The target is prephenate dehydratase from Rodentibacter.

Target sequence: MIITTLGDNAYPSTCSYLAAQKQYLGEKIILLDSFEACLESLKIGNSDISIIPAAYPKLNSIIMDDNFEINNTFIHKIPDLVLSCKYNENEFSCLYYHIATQILLKKISKSYKNKQLVNSNTEAALKVKSSSSYDLCITNRFCAEQQSLIILQILRKELKMPFLCFSKKEKK

Starting nanobody, numbered sequentially along the chain: QLQLVESGGGLVQAGGSMRLSCAASRNDDIYLMGWHRQAPGKQRELVAKIDEEITYYADSVKGRFTISRDNTKNTVYLQMNSLKVEDTAVYYCAAVSIYSVGNYWGQGTQVTVSS

The two are predicted to dock like this:
């Protein structure tokens, strides 16, 4: 059985990857750049299951797509979602975040001039680590720790996240 | 690099008990540990897994096997009671690191249950 979810092979500590490993220890798990890429892998027969968190804002369009069906759901506690930086400042240039964490922007206690979507919590942390400016990210605790970032604020603690397992709908 | 070493396998009579151990070289990177087994001519199957929150057992071993973890020794154990001939397999320790893709596997330990 081949499972896909969102992640980065070099820095795999995404909430979806860790949840997939917890649920499917020993199965082949392939990390792709987007949930849409995971769904494409189902359509072309390169995978059997795509795991997508319920917090993904585009979930409704996936549920309504008759190329796919939900064969399983599960709930796992995800790592704490955190606001992080490389250097603690009062004002920041850019906030990097994944669309699944968009609602948490209202909880941020720090000022920032701009915001930019990224493809994962891992990418958000990497952008802050590699930046020449004073930037913020929303990421998970493991991603922040892996990049040696400062955790400024815990935005969501001990969140139990539902995950949906999509498969290709078979046709005659 | 994370390394896993199994021990405790061998020959046992049906109805007997055996305890498998798996020592991990590091604890700080480990998110999840478990046991798989592979019988001759069969696919490798999950037997049990453990993390900080839950334990899981395959239906074929539930009530007979107990997984536990000693974080002070970086070791996971599989206590196998009421052993059956069909439990004969190579048993593999598996671990997931927080910071690397894929599973780490031990070399395996043979368990043989005689009638």
């Amino acid at each position: 059985m081949i499972i896909t979810t969102l992640g980065d092979n070099a820095y795999p500590s995404t909430c979806s990857y860790l949840a997939a490993q917890k649920q499917y220890l020993g199965e082949k798990i392939i990390l792709l750049d987007s949930f849409e890429a995971c769904l494409e892998s189902l359509k072309i027969g390169n995978s059997d299951i795509s795991i997508i968190p319920a917090a993904y804002p585009k979930l409704n369009s996936i549920i309504m797509d008759d190329n796919f069906e939900i064969n399983n759901t599960f709930i796992h506690k995800i790592p704490d979602l955190v606001l992080s930086c490389k250097y603690n400042e009062n004002e920041f240039s850019c906030l990097y975040y994944h669309i699944a964490t968009q609602i948490l922007l209202k909880k941020i206690s720090k000022s920032y001039k701009n915001k930019q979507l990224v493809n994962s919590n891992t990418e958000a942390a990497l952008k802050v680590k590699s930046s020449s400016s004073y930037d913020l990210c929303i990421t998970n605790r493991f991603c922040a720790e892996q990049q040696s970032l400062i955790i400024l604020q815990i935005l969501r603690k001990e969140l139990k996240m539902p995950f949906l397992c999509f498969s290709k709908k078979e046709k005659k | 690099q994370l390394q896993l070493v199994e021990s405790g396998g061998g020959l046992v009579q049906a109805g007997g008990s055996m305890r498998l151990s798996c020592a991990a070289s590091r604890n700080d990177d480990i998110y999840l540990m478990g046991w798989h087994r592979q019988a001759p001519g069969k696919q490798r199957e999950l037997v049990a897994k453990i993390d900080e929150e839950i334990t899981y057992y395959a239906d074929s071993v539930k009530g007979r096997f107990t997984i536990s973890r000693d974080n002070t020794k970086n070791t996971v154990y599989l206590q196998m009671n009421s052993l059956k001939v069909e439990d004969t397999a190579v048993y593999y320790c598996a671990a997931v690191s927080i910071y690397s893709v894929g599973n780490y596997w031990g070399q395996g330990t043979q368990v043989t249950v005689s009638s």

All structures and binding effects described here are computed rather than measured, and may be mistaken.

## Variant 1: G102R

In the binder's CDR3, Gly102 forms a backbone hydrogen bond to target Tyr17. Versus the parent (the best design so far, here the starting one), G102R is predicted to bind far worse. The variant cannot be placed reliably on the target, so it is only an inference that arginine's length or charge is unwelcome here.

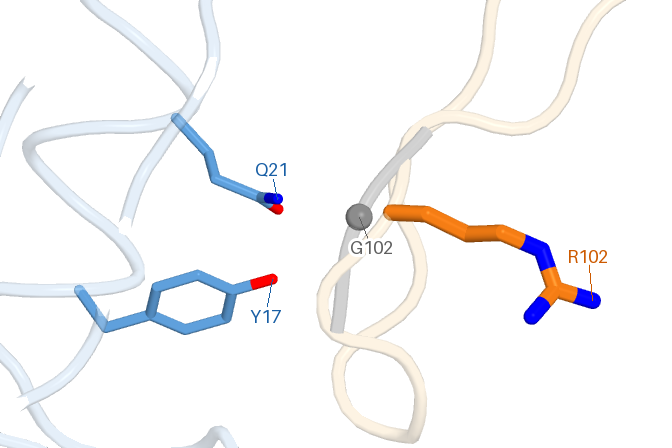
G102R beside target Tyr17 and Gln21, with the old side chain in gray, the new one in orange and target residues in blue. The close-ups each come from a single predicted structure, whose polar contacts are dashed; a bond that most other predictions lack is treated as absent in the text.

## Variant 2: D51E/Y99N

Binder Asp51, in CDR2, forms a salt bridge with target Lys22, while Tyr99, in CDR3, rests against target Gln146. Applied to the parent, D51E/Y99N is expected to disfavor binding. No dependable structure emerges. A longer acid might misalign the salt bridge, or asparagine might miss the ring's packing, but the two cannot be separated.

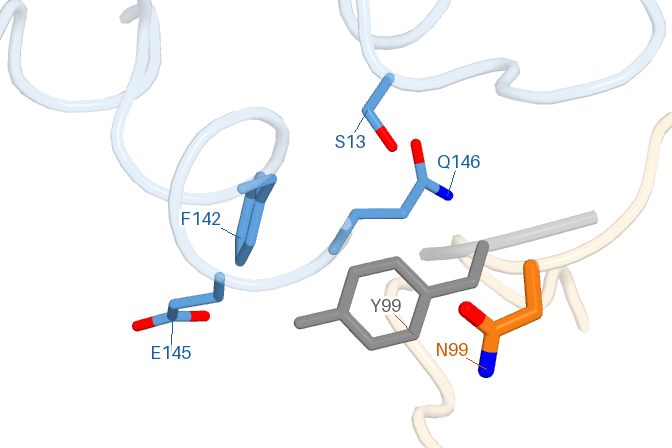
Y99N with target Ser13, Phe142, Glu145 and Gln146.

## Variant 3: N103S

Binder Asn103, in CDR3, hydrogen-bonds to target Gln21. The N103S variant is modelled as binding the target worse. Its contacts are uncertain, but serine may be too short to make the bond that the amide supplies.

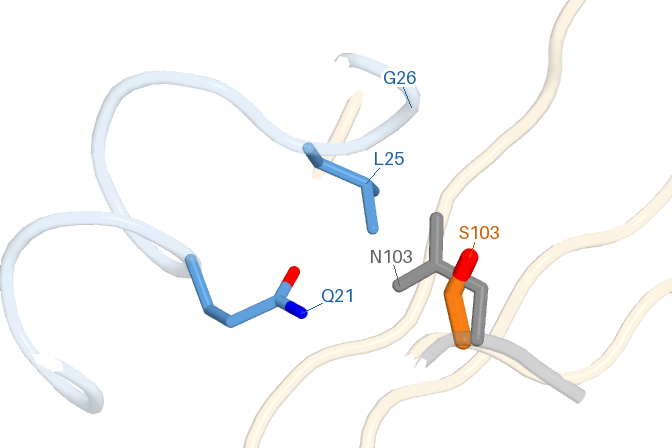
N103S with target Gln21, Leu25 and Gly26.

## Variant 4: Y99I/S100W

Binder Tyr99 lies against target Gln146, and its neighbor Ser100 only grazes target Pro12 and Tyr17. With Y99I/S100W, the binder is predicted to hold the target far less tightly. The binding geometry is unresolved; either the branched isoleucine or the bulky tryptophan could distort CDR3.

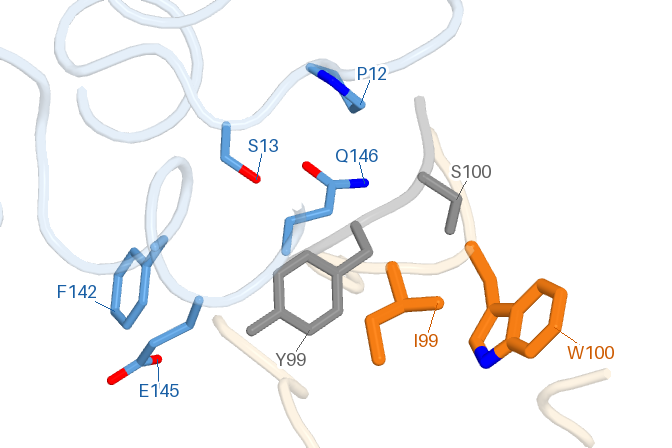
Y99I/S100W laid onto the parent's pose, with target Pro12, Ser13, Phe142, Glu145 and Gln146.

## Variant 5: L32Y/N103Y

Binder Leu32, in CDR1, makes a hydrophobic contact with target Leu25, and binder Asn103 bonds to target Gln21. For L32Y/N103Y, the predicted outcome is a large loss of affinity. Without a trustworthy complex, crowding by one or both rings is only a plausible explanation.

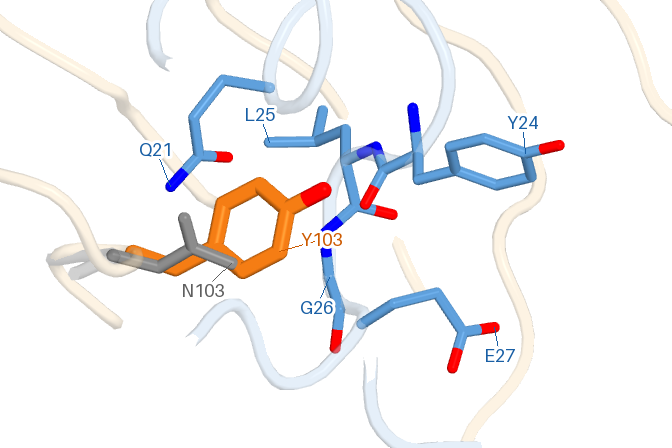
N103Y laid onto the parent's pose, with target Gln21, Tyr24, Leu25, Gly26 and Glu27.

## Variant 6: E53A/Y99E

Binder Glu53, in CDR2, forms salt bridges with target Lys22 and Lys77, while binder Tyr99 meets target Gln146. Compared with the parent, E53A/Y99E is computed to bind far worse. The new contacts cannot be assigned. Alanine necessarily gives up the salt bridges, and the new glutamate may be repelled by target Glu145; either could contribute.

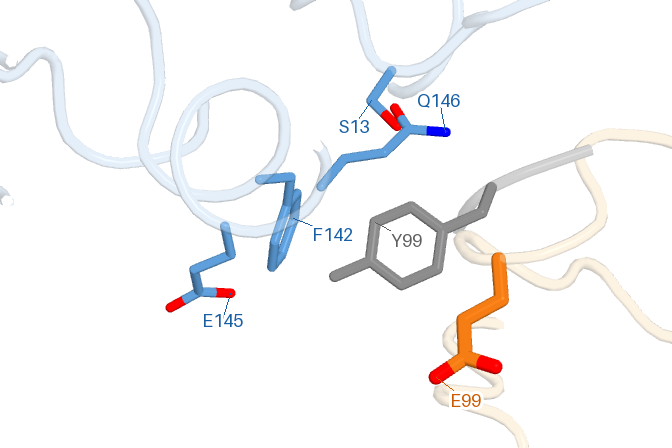
Y99E laid onto the parent's pose, with target Ser13, Phe142, Glu145 and Gln146.

## Variant 7: V96A

Binder Val96, early in CDR3, sits against target Gln21. Introduced into the parent, V96A is predicted to favor binding. Alanine only brushes target Gln21 and Leu25, but other contacts form: binder Tyr31 hydrogen-bonds to the backbone of target Leu18, binder Leu32 reaches target Lys22, and binder Ala94 meets target Leu25. Binder Glu53 loses its salt bridge to that lysine. The smaller side chain probably lets neighboring residues settle against the target helix. V96A is carried forward.

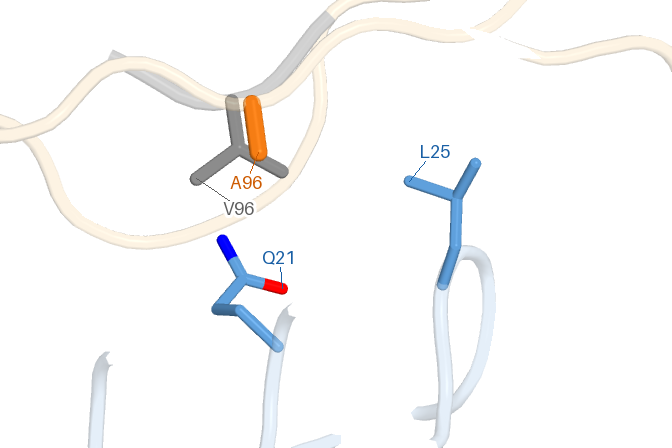
V96A with target Gln21 and Leu25.

## Variant 8: Y31F

Binder Tyr31, in CDR1, now touches target Leu18 and bonds to its backbone. The Y31F variant is expected to bind the target better. Phenylalanine lies across target Leu18, Gln21 and Lys22, although the hydrogen bond disappears, as does the salt bridge from binder Asp51 to target Lys22. Removing the hydroxyl may free the ring to fit the nonpolar portions of these helical side chains. Y31F joins V96A in the parent.

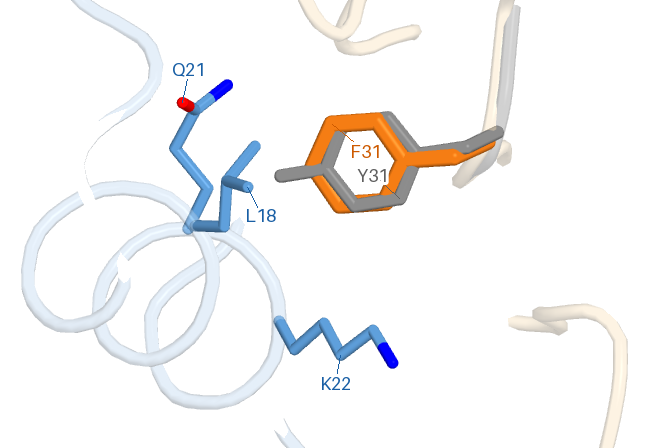
Y31F with target Leu18, Gln21 and Lys22.

## Variant 9: F31S/S97H

Binder Phe31 covers target Leu18, Gln21 and Lys22, while Ser97, in CDR3, scarcely reaches that glutamine. With F31S/S97H, the modelled binder appears to bind far less tightly. No convincing arrangement is found. Loss of the aromatic surface is a likely cause, though the larger histidine could also interfere.

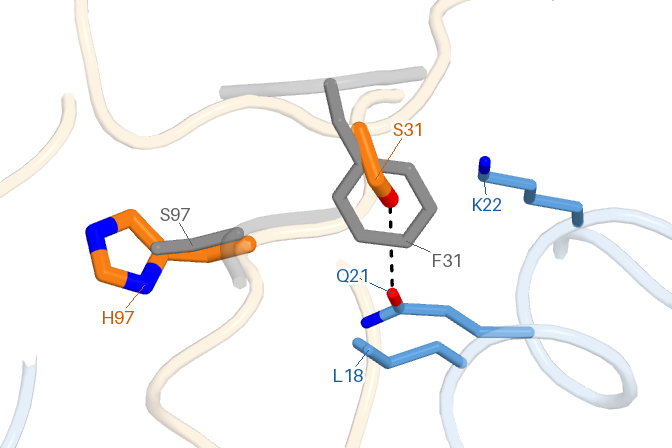
F31S/S97H with target Leu18, Gln21 and Lys22.

## Variant 10: L32Y

Binder Leu32 contacts target Lys22 and Leu25. For L32Y alone, the computed outcome is a large drop in affinity. The structure is uncertain, but the space beside the helix may suit an aliphatic side chain and not a long, polar-tipped ring. This mutation could therefore account for the L32Y/N103Y result, without showing that N103Y is harmless.

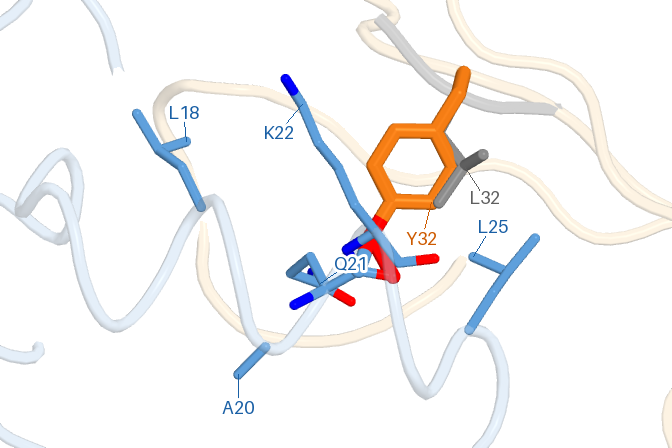
L32Y with target Leu18, Ala20, Gln21, Lys22 and Leu25.

## Variant 11: L32I/G102Q

Binder Leu32 again starts against target Lys22 and Leu25, and the backbone of binder Gly102 bonds to target Tyr17. Versus the parent, L32I/G102Q is predicted to bind better. Isoleucine keeps both contacts and adds target Gln21, whereas glutamine gives up the bond and only skims target Ile29.

Elsewhere, binder Phe31 gains target Tyr17, binder Asp51 touches target Lys22, and binder Asp29 approaches the similarly charged target Glu145. Binder Ile98 loses its backbone bond to target Ser13, and binder Tyr99 leaves target Phe142 and Gln146. Closer packing along the helix may outweigh these costs, although neither mutation can be credited alone. Position 102 evidently does not require glycine in this setting. Both mutations are carried forward.

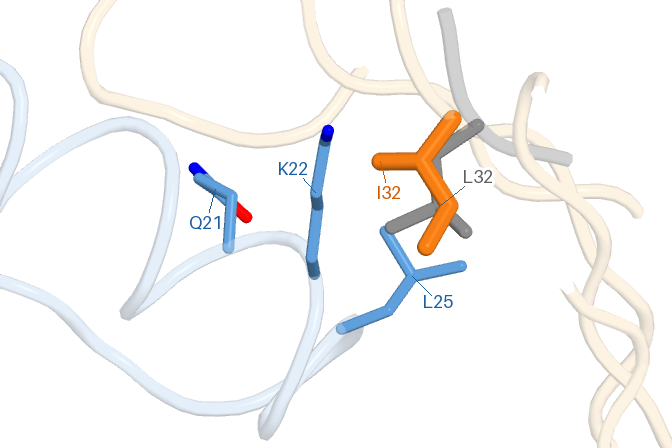
L32I with target Gln21, Lys22 and Leu25.

## Variant 12: G34P/N103D

Binder Gly34, in CDR1, lightly touches target Leu25, while binder Asn103 now bonds to target Gln21 and the backbone of target Gly26. Applied to the parent, G34P/N103D is expected to disfavor binding strongly. No reliable complex results. Proline may strain the backbone, and aspartate lacks the amide's ability to donate hydrogen bonds.

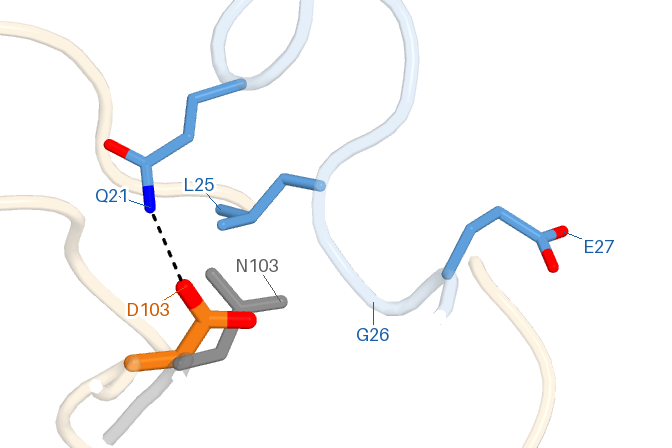
N103D with target Gln21, Leu25, Gly26 and Glu27.

## Variant 13: S97T

Binder Ser97 now makes a backbone hydrogen bond to target Tyr17. The S97T variant is computed to bind the target worse. That bond survives, but binder Val101 trades its backbone bond to target Gln21 and its contact with target Ile29 for target Pro12. Binder Asn103 gains packing with target Gly26 and a bond to the backbone of target Glu27. The added methyl group seems to shift CDR3 into a less favorable arrangement.

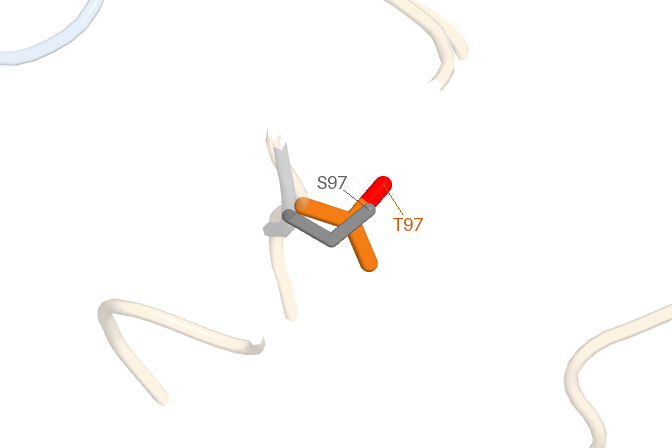
S97T, with no target residue near enough to be drawn.

## Variant 14: S100R

Binder Ser100 also bonds to target Tyr17 through its backbone. With S100R, the binder is predicted to grip the target less tightly. The bond persists, and binder Ile98 and Tyr99 recover their earlier contacts with target Ser13, Phe142 and Gln146. Binder Asp29 also withdraws from target Glu145. However, binder Phe31 loses target Tyr17 and binder Ile32 loses target Gln21, suggesting that CDR1 packing on the helix matters more than these gains.

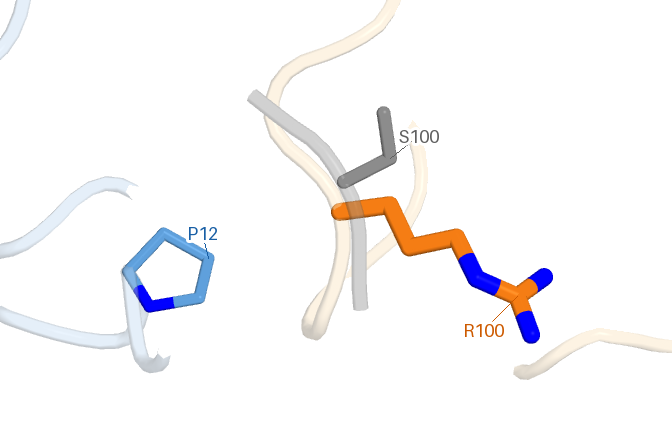
S100R with target Pro12.

## Variant 15: E53D

Binder Glu53 lies against target Lys77 and forms a salt bridge with it, close to the negatively charged target Glu158. For E53D, the predicted outcome is essentially unchanged affinity. The shorter aspartate makes no consistent contact, but binder Glu52 takes over the salt bridge, which probably compensates. The parent is retained.

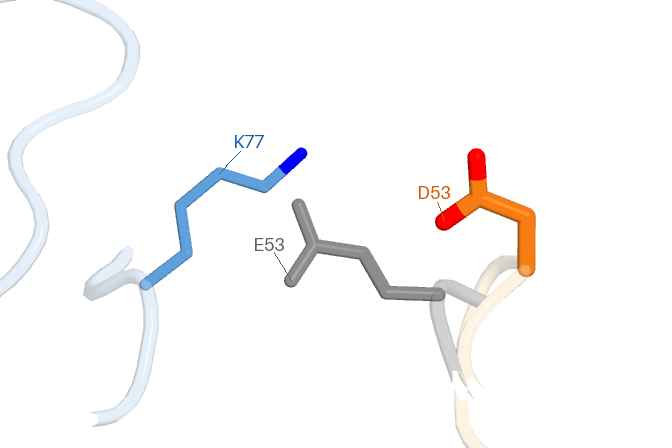
E53D with target Lys77.

## The resulting design

The best design carries Y31F/L32I/V96A/G102Q. It is predicted to bind far better than the starting nanobody, and its interface is modelled with confidence.

Final sequence: QLQLVESGGGLVQAGGSMRLSCAASRNDDIFIMGWHRQAPGKQRELVAKIDEEITYYADSVKGRFTISRDNTKNTVYLQMNSLKVEDTAVYYCAAASIYSVQNYWGQGTQVTVSS

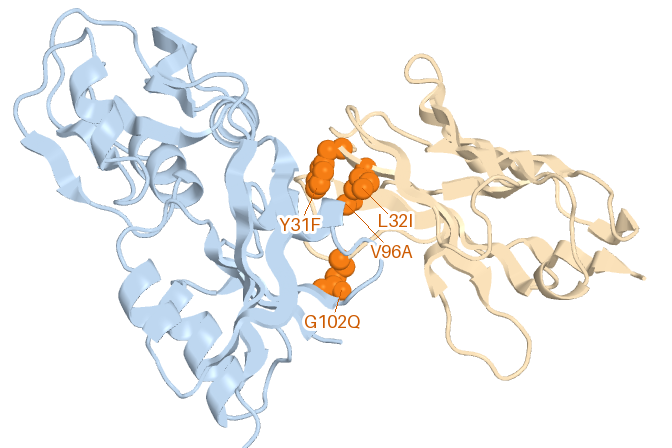
The final complex, with the target in pale blue, the binder in pale orange and side chains that differ from the start as orange spheres.

## What the predictions favor

The predictions favor a close fit around target Tyr17, Leu18, Gln21 and Lys22 on the helix, and Leu25 in the following loop. On the binder, this means phenylalanine at 31, an aliphatic side chain such as isoleucine at 32, a small residue at 96, and asparagine's amide at 103. Binder His36 and Lys49, never varied, add hydrogen bonds to the target backbone.

In CDR3, serine is preferred to threonine at 97 and to arginine at 100, while the unmutated Ile98 and Val101 supply hydrophobic contacts. Acidic CDR2 residues complement target Lys22 and Lys77, although individual salt bridges appear replaceable.

The predictions argue against tyrosine at binder position 32, arginine at 102 and serine at 103. Replacing binder Tyr99, or introducing serine at 31 or proline at 34, also warrants caution, though these mutations occur only in pairs. Overall, a snug fit against the helix appears to matter more than preserving every polar contact.